Scientist: The target is muconolactone Delta-isomerase from Actinomycetes: MEFLVHIEVNWPPDGDPDERRRLAEAEMARGKELAQAGLMKRLWRIPGRWANWGLWEAPDATALHDAVASLPLWPWMTVEVHPVAVHPNDPPGYMS

The starting binder is this nanobody: QVQLQESGGGLVQAGESLRLSCAASGGTSNVFYMGWFRQAPGKEREFVASIFIRGGATYAMDFVKGRFTISRDNSKNTLYLQMNSLKPEDTAVYYCAALTKYYPGVPGEPSLYWGQGTQVTVSS

Here is the predicted structure of the unmutated complex.
């Protein structure tokens, strides 16, 4: 199954900047691991925000949740999950 | 820390079958995903198949679909890859991988763990 996932990071204004940097680095490393494992297929930056849209692939909602909730910044994330289905008009090159 | 050890590789002829095993040990309670990857000489490591520990859902790439079957023995923390109808292009080093998540009572950051690899060679 594929899911469109919206993630926004809500870092506290008075949060420790060293911890923010450490967590951001760990987040990038974890993102690469999830992509390598085939769980995260695409990721787009939302301009001007610490936020993204992602195309994720998992067999069910539990597997998707486990993958997203394994991100180091999970405690500061607002997450929206939108399951999507196959569409017969889907242009070639997105699903191959 | 998760430790992975592959076994069952070897030399086989085209059309034959082989079963790979991956024994997982150490702190495995936070593993939620296990998978098989392969790397042919001069090529990038590529995903082959995966299994999710909770629910047991499996996924396999189209180039092996119908030929390879991933499974897991929960009682032994052992991952399997049954490879049928082997072709010379299946020749590669096969790696076991595990993804961890945050889990109550398990310290440290989640990670991706790799085994050492097992060689599979398919002659024509």
């Amino acid at each position: 199954m594929e899911f469109l996932v919206h993630i926004e990071v809500n870092w506290p204004p008075d949060g420790d900047p060293d911890e923010r940097r450490r967590l951001a680095e760990a987040e990038m490393a974890r993102g690469k691991e999830l992509a390598q494992a085939g769980l995260m297929k695409r990721l787009w930056r939302i301009p001007g925000r610490w936020a993204n849209w992602g195309l994720w692939e998992a067999p069910d909602a539990t597997a998707l949740h486990d993958a997203v909730a394994s991100l180091p910044l999970w405690p500061w994330m607002t997450v929206e999950v939108h399951p999507v289905a196959v569409h017969p008009n889907d242009p070639p090159g997105y699903m191959s | 820390q998760v430790q992975l050890q592959e076994s069952g590789g070897g030399l086989v002829q085209a059309g034959e079958s082989l079963r790979l095993s991956c024994a997982a040990s150490g702190g495995t309670s936070n593993v939620f995903y296990m998978g098989w990857f392969r790397q042919a000489p001069g090529k990038e490591r590529e995903f082959v198949a995966s299994i999710f520990i909770r629910g047991g859902a499996t996924y396999a790439m189209d180039f092996v679909k119908g030929r390879f079957t991933i499974s897991r023995d929960n009682s032994k923390n052992t991952l399997y890859l049954q490879m049928n109808s082997l072709k010379p292009e299946d020749t590669a080093v096969y790696y076991c991988a595990a993804l961890t998540k945050y889990y109550p009572g398990v310290p440290g950051e989640p990670s991706l763990y790799w085994g050492q690899g097992t060689q599979v060679t398919v002659s024509s």

How does it sit?

Colleague: All structures and outcomes here are computed, not measured. Numbering runs sequentially along each chain, without an antibody scheme. The binder lies across two helical stretches of the target. In CDR1, F32 rests on the target's D66, A67 and S70, while Y33 meets A37 and L39 and hydrogen-bonds to the A37 backbone. CDR2's F52 covers the target's L39, P59 and A63. CDR3 forms backbone hydrogen bonds with the target's R30 and salt bridges with R22 and D66. Framework residues F37 and W114 lean on its Q36.

Scientist: Each round mutates the reference, the best binder so far. What do Y33R and R54S do?

Colleague: They rank far worse. Y33 lay against the target's A37 and L39, and R54 against T62, but the variant cannot be placed reliably. A charged arginine may suit that nonpolar patch poorly, though either mutation could be responsible.

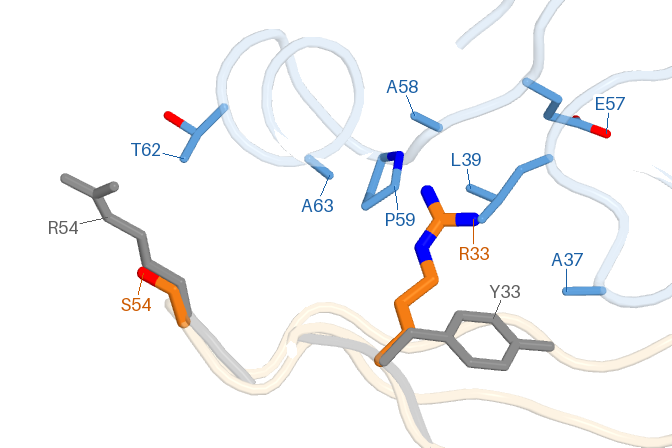
Y33R and R54S overlaid on the earlier pose near A37, L39 and T62, with old side chains gray, new ones orange and target residues blue. Each close-up shows one of several predicted models, with close polar atoms joined by dashes; the discussion ignores those that don't recur across predictions.

Scientist: What about Y102W with P110D?

Colleague: That ranks worse. Y102 leaned on the target's P72, and P110 grazed R30 and S70. The new pose is too uncertain to show whether added bulk or the lost proline rigidity matters.

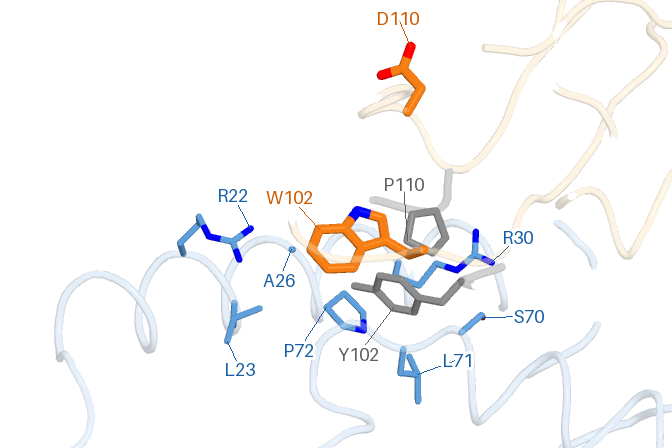
Y102W and P110D overlaid on the earlier pose near the target's R30, S70 and P72.

Scientist: And G55N with Y59H?

Colleague: These rank better and enter the reference. Glycine made no lasting contact, whereas N55 hydrogen-bonds to the target's D60 and rests on T62. H59 only brushes E57, as tyrosine did, and the binder's L112 gains Q36. An amide donor beside a carboxylate is a plausible explanation, though N55 is not tested alone.

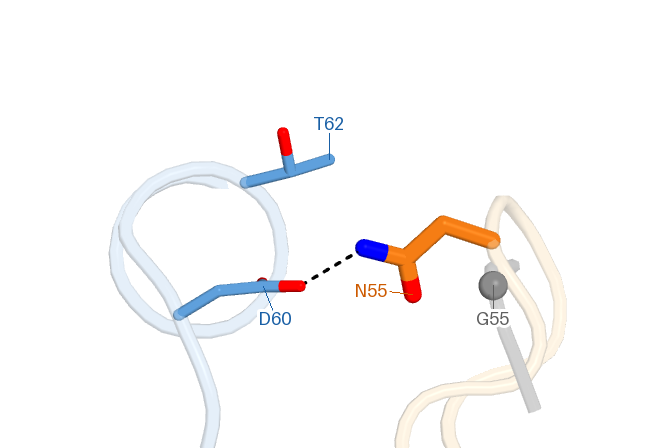
G55N beside the target's D60 and T62.

Scientist: How do F32Y and H59V fare?

Colleague: Together they are expected to hurt badly. F32 lay on the target's D66, A67 and S70, and H59 skimmed E57. No dependable pose emerges, and those contacts don't explain so large a drop.

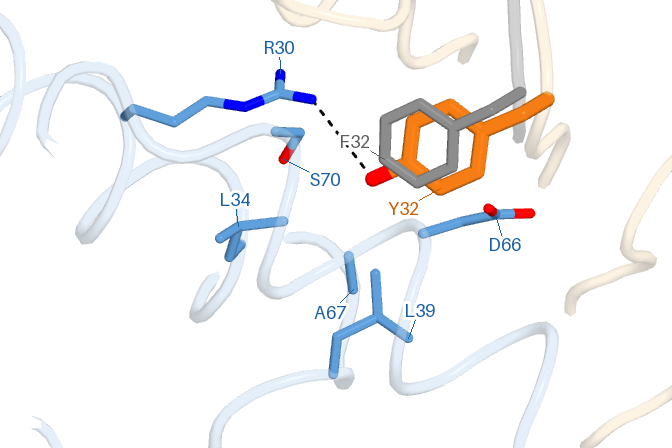
F32Y near the target's D66, A67 and S70.

Scientist: Suppose we make Y33Q and Y103P?

Colleague: The pair ranks far worse, with no trustworthy placement. Y103 had no stable contact here, while Y33 held the target's A37 and L39. Glutamine can hydrogen-bond but lacks a ring to cover them, which may be the cost.

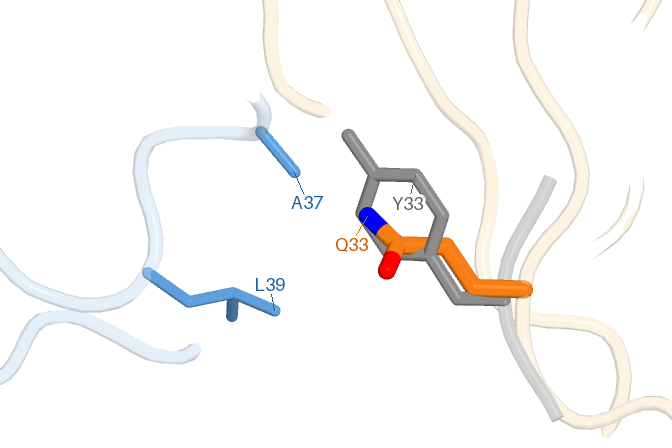
Y33Q beside the target's A37 and L39.

Scientist: What happens with N30D and T100R?

Colleague: They are expected to hurt. Binder position 30 stays out of contact, and R100 keeps the backbone hydrogen bond to the target's R30. The binder's F47 gains A37, while L112 loses Q36. Bringing two arginines together may be unfavorable, but the contacts don't settle it.

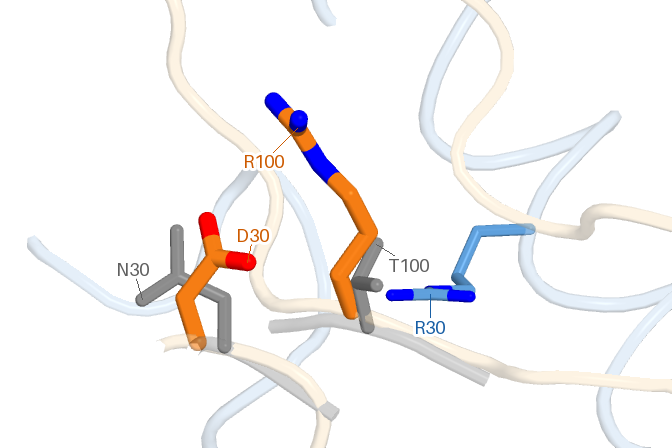
T100R and N30D, with the target's R30.

Scientist: And Y33W with G108D?

Colleague: Worse than the reference. W33 still touches the target's A37 but gives up L39 and the hydrogen bond, suggesting that an aromatic ring alone is not enough. D108, replacing a glycine without steady contact, just grazes R22. The binder's R54 switches its salt bridge from D66 to D60, while F37 loses A37 and L112 loses Q36.

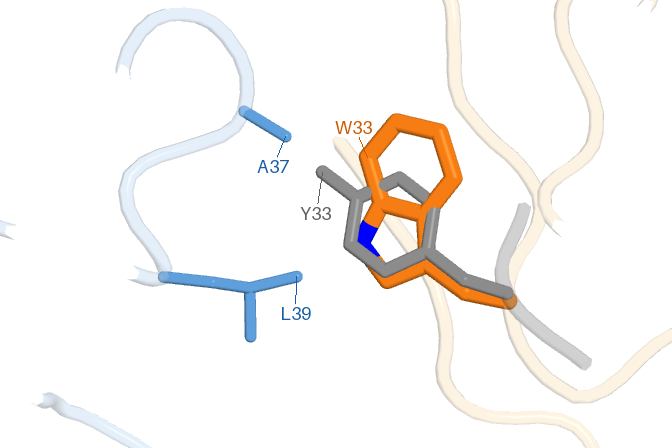
Y33W beside the target's A37 and L39.

Scientist: What comes of Y33I and F52L?

Colleague: A far worse ranking, and the pose is unresolved. Both rings bordered the target's L39, with F52 also reaching P59 and A63. Smaller aliphatic chains probably cover less of that surface, and isoleucine has no hydroxyl for the A37 backbone.

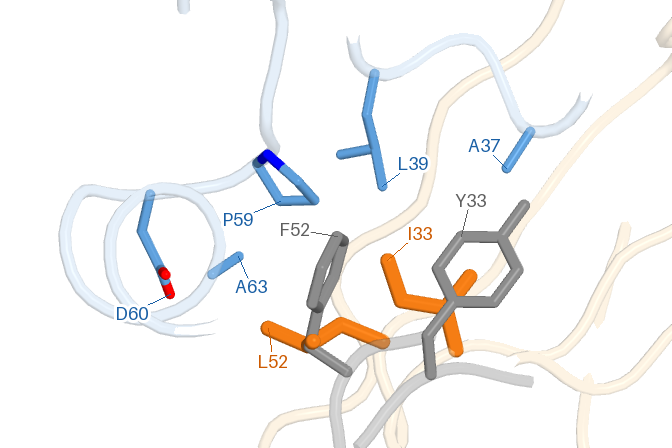
F52L and Y33I near the target's A37, L39, P59 and A63.

Scientist: How about F32Y with T100L?

Colleague: This combination ranks better and becomes the reference. Y32 trades phenylalanine's packing for a hydrogen bond to the target's A63 backbone, and L100 keeps the backbone bond to R30. Elsewhere in the binder, H59 hydrogen-bonds to E57, K101 gains a backbone bond to R30, R54 moves from D66 to D60, and Y102 leaves P72. Since F32Y fared badly alongside H59V, its effect seems to depend on context.

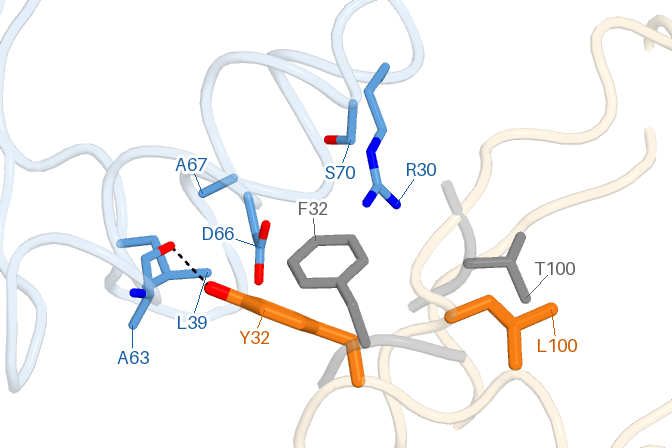
F32Y and T100L near the target's R30, A63 and D66.

Scientist: What do Y32T and H59E give?

Colleague: They rank worse. T32 loses the bond to the target's A63, presumably being too short. E59 touches P59, but replaces histidine's hydrogen bond to E57 with a neighboring negative charge, which probably repels it.

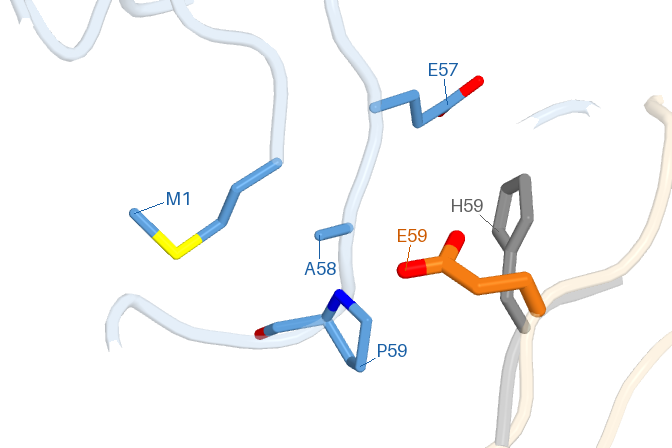
H59E beside the target's E57 and P59.

Scientist: And F52N with L112Y?

Colleague: Those are expected to hurt greatly, and the binder finds no convincing position. Asparagine removes the ring covering the target's L39, P59 and A63. Tyrosine may also crowd E33 and Q36, where L112 nestled with a backbone bond to E33.

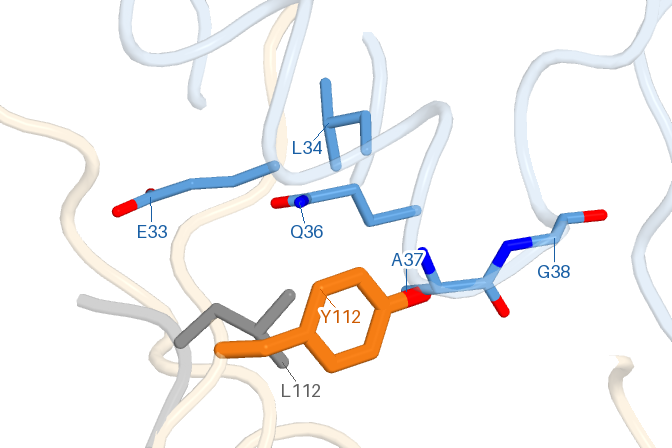
L112Y overlaid on the earlier pose near the target's E33 and Q36.

Scientist: Where do L100F and Y103R land?

Colleague: They rank worse. In this reference Y103 spreads over the target's A26, A29, R30, E33 and P72, whereas R103 holds none of them, perhaps repelled by R30. F100 retains its backbone bond to R30, but K101 loses its own, and Y102 regains P72.

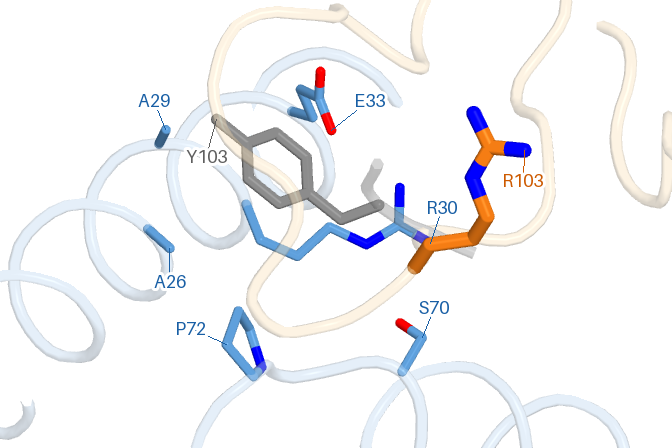
Y103R near the target's A26, A29, R30, E33 and P72.

Scientist: What about L99K and L100Q?

Colleague: The ranking is far worse, with no reliable pose. L99 lightly touched the target's R30, E33, L34, A37 and L39, and L100 bonded to R30 through its backbone. Burying a charge in that partly nonpolar area could be costly.

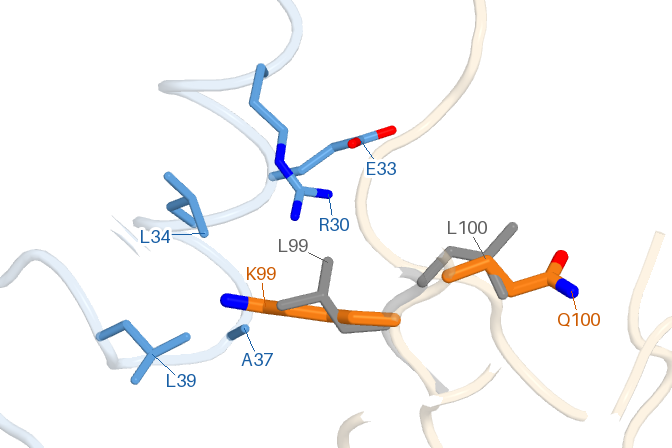
L99K and L100Q overlaid on the earlier pose near the target's R30, L34 and L39.

Scientist: And Y32D with H59Y?

Colleague: These also rank far worse, leaving the placement uncertain. Y32 hydrogen-bonded to the target's A63, and H59 to E57. Tyrosine at 59 was present at the start, so I suspect the short aspartate, which would put negative charge near the target's D66.

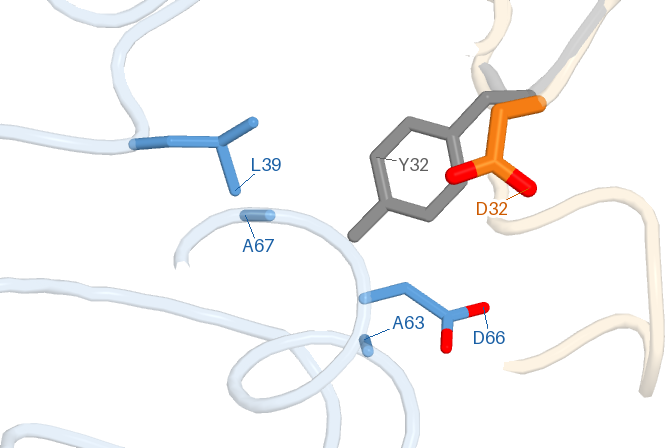
Y32D near the target's A63, D66 and A67.

Scientist: How do L99E and L112F do?

Colleague: They are expected to hurt a lot, and no clear pose forms. Glutamate would replace leucine near the target's acidic E33 and nonpolar L34. Phenylalanine, like tyrosine earlier, may be too bulky for leucine's place against E33 and Q36.

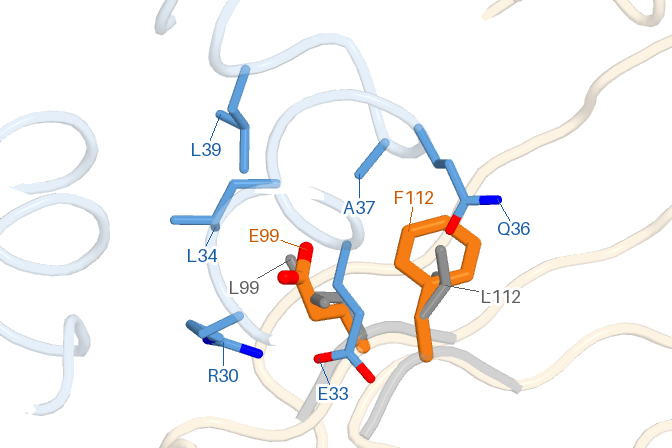
L99E and L112F overlaid on the earlier pose near the target's E33, L34 and Q36.

Scientist: What about H59V with Y103P?

Colleague: They rank better, so both join the reference. V59 gives up the hydrogen bond to the target's E57 but lies against E57 and P59. The binder's P103 keeps only R30 from tyrosine's broad footprint, and Y102 gains S70. Proline may steady the loop, although the contacts don't explain the gain. Each mutation appeared in a far worse pair earlier, so a poor pair need not rule out its members.

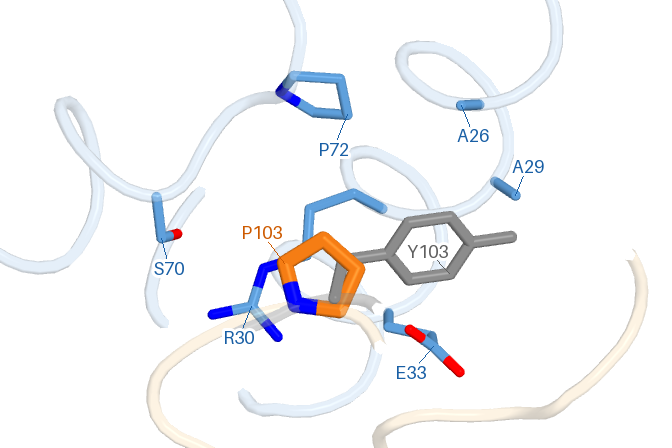
Y103P near the target's R30, E33, S70 and P72.

Scientist: And L99Q with L100S?

Colleague: Far worse than the reference, without a credible pose. L99 skimmed the target's L34, A37 and L39, and L100 made a backbone bond to R30. Serine could keep that bond, so losing the nonpolar side chains seems the likelier problem.

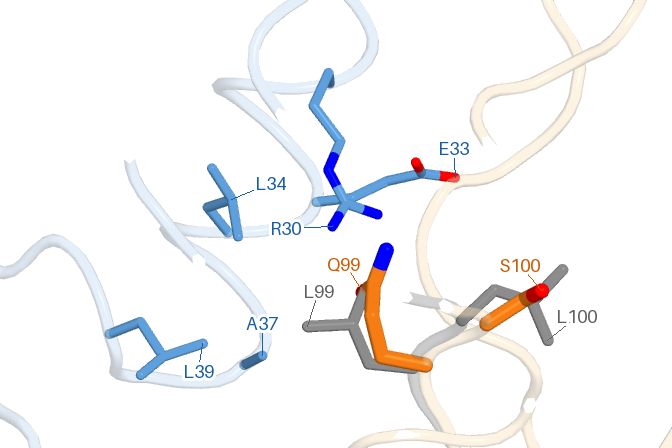
L99Q and L100S overlaid on the earlier pose near the target's R30, L34 and A37.

Scientist: Which design comes out best overall?

Colleague: The one carrying F32Y, G55N, Y59V, T100L and Y103P. It ranks far better than the start, with a confidently predicted interface: QVQLQESGGGLVQAGESLRLSCAASGGTSNVYYMGWFRQAPGKEREFVASIFIRNGATVAMDFVKGRFTISRDNSKNTLYLQMNSLKPEDTAVYYCAALLKYPPGVPGEPSLYWGQGTQVTVSS

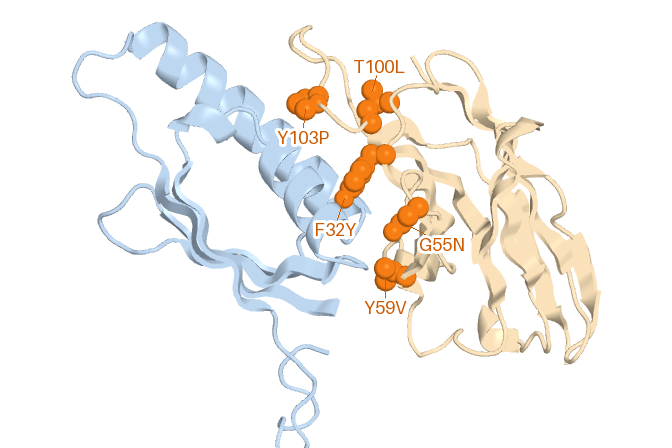
The final complex, with the target pale blue, the binder pale orange and side chains that differ from the start as orange spheres.

Scientist: So what does this target want from a binder?

Colleague: The predictions favor aromatic cover around the target's A37, L39, P59 and A63, supplied by binder Y33 and F52, with Y32 and Y33 hydrogen-bonding to the target's backbone. They favor polar partners for its D60, here R54 and N55, and an uncharged residue such as V59 beside its E57 and P59. In CDR3, they favor leucines at 99, 100 and 112, with proline suiting 103 in this setting. Backbone bonds from binder positions 100, 101, 111 and 112 hold the target's R30 and E33.

They disfavor replacing Y33 or F52, short polar residues at 32, polar or charged ones at 99, aromatics at 112, and like charges near the target's E57 or R30. Every mutation came paired, so these preferences for single positions remain inferences.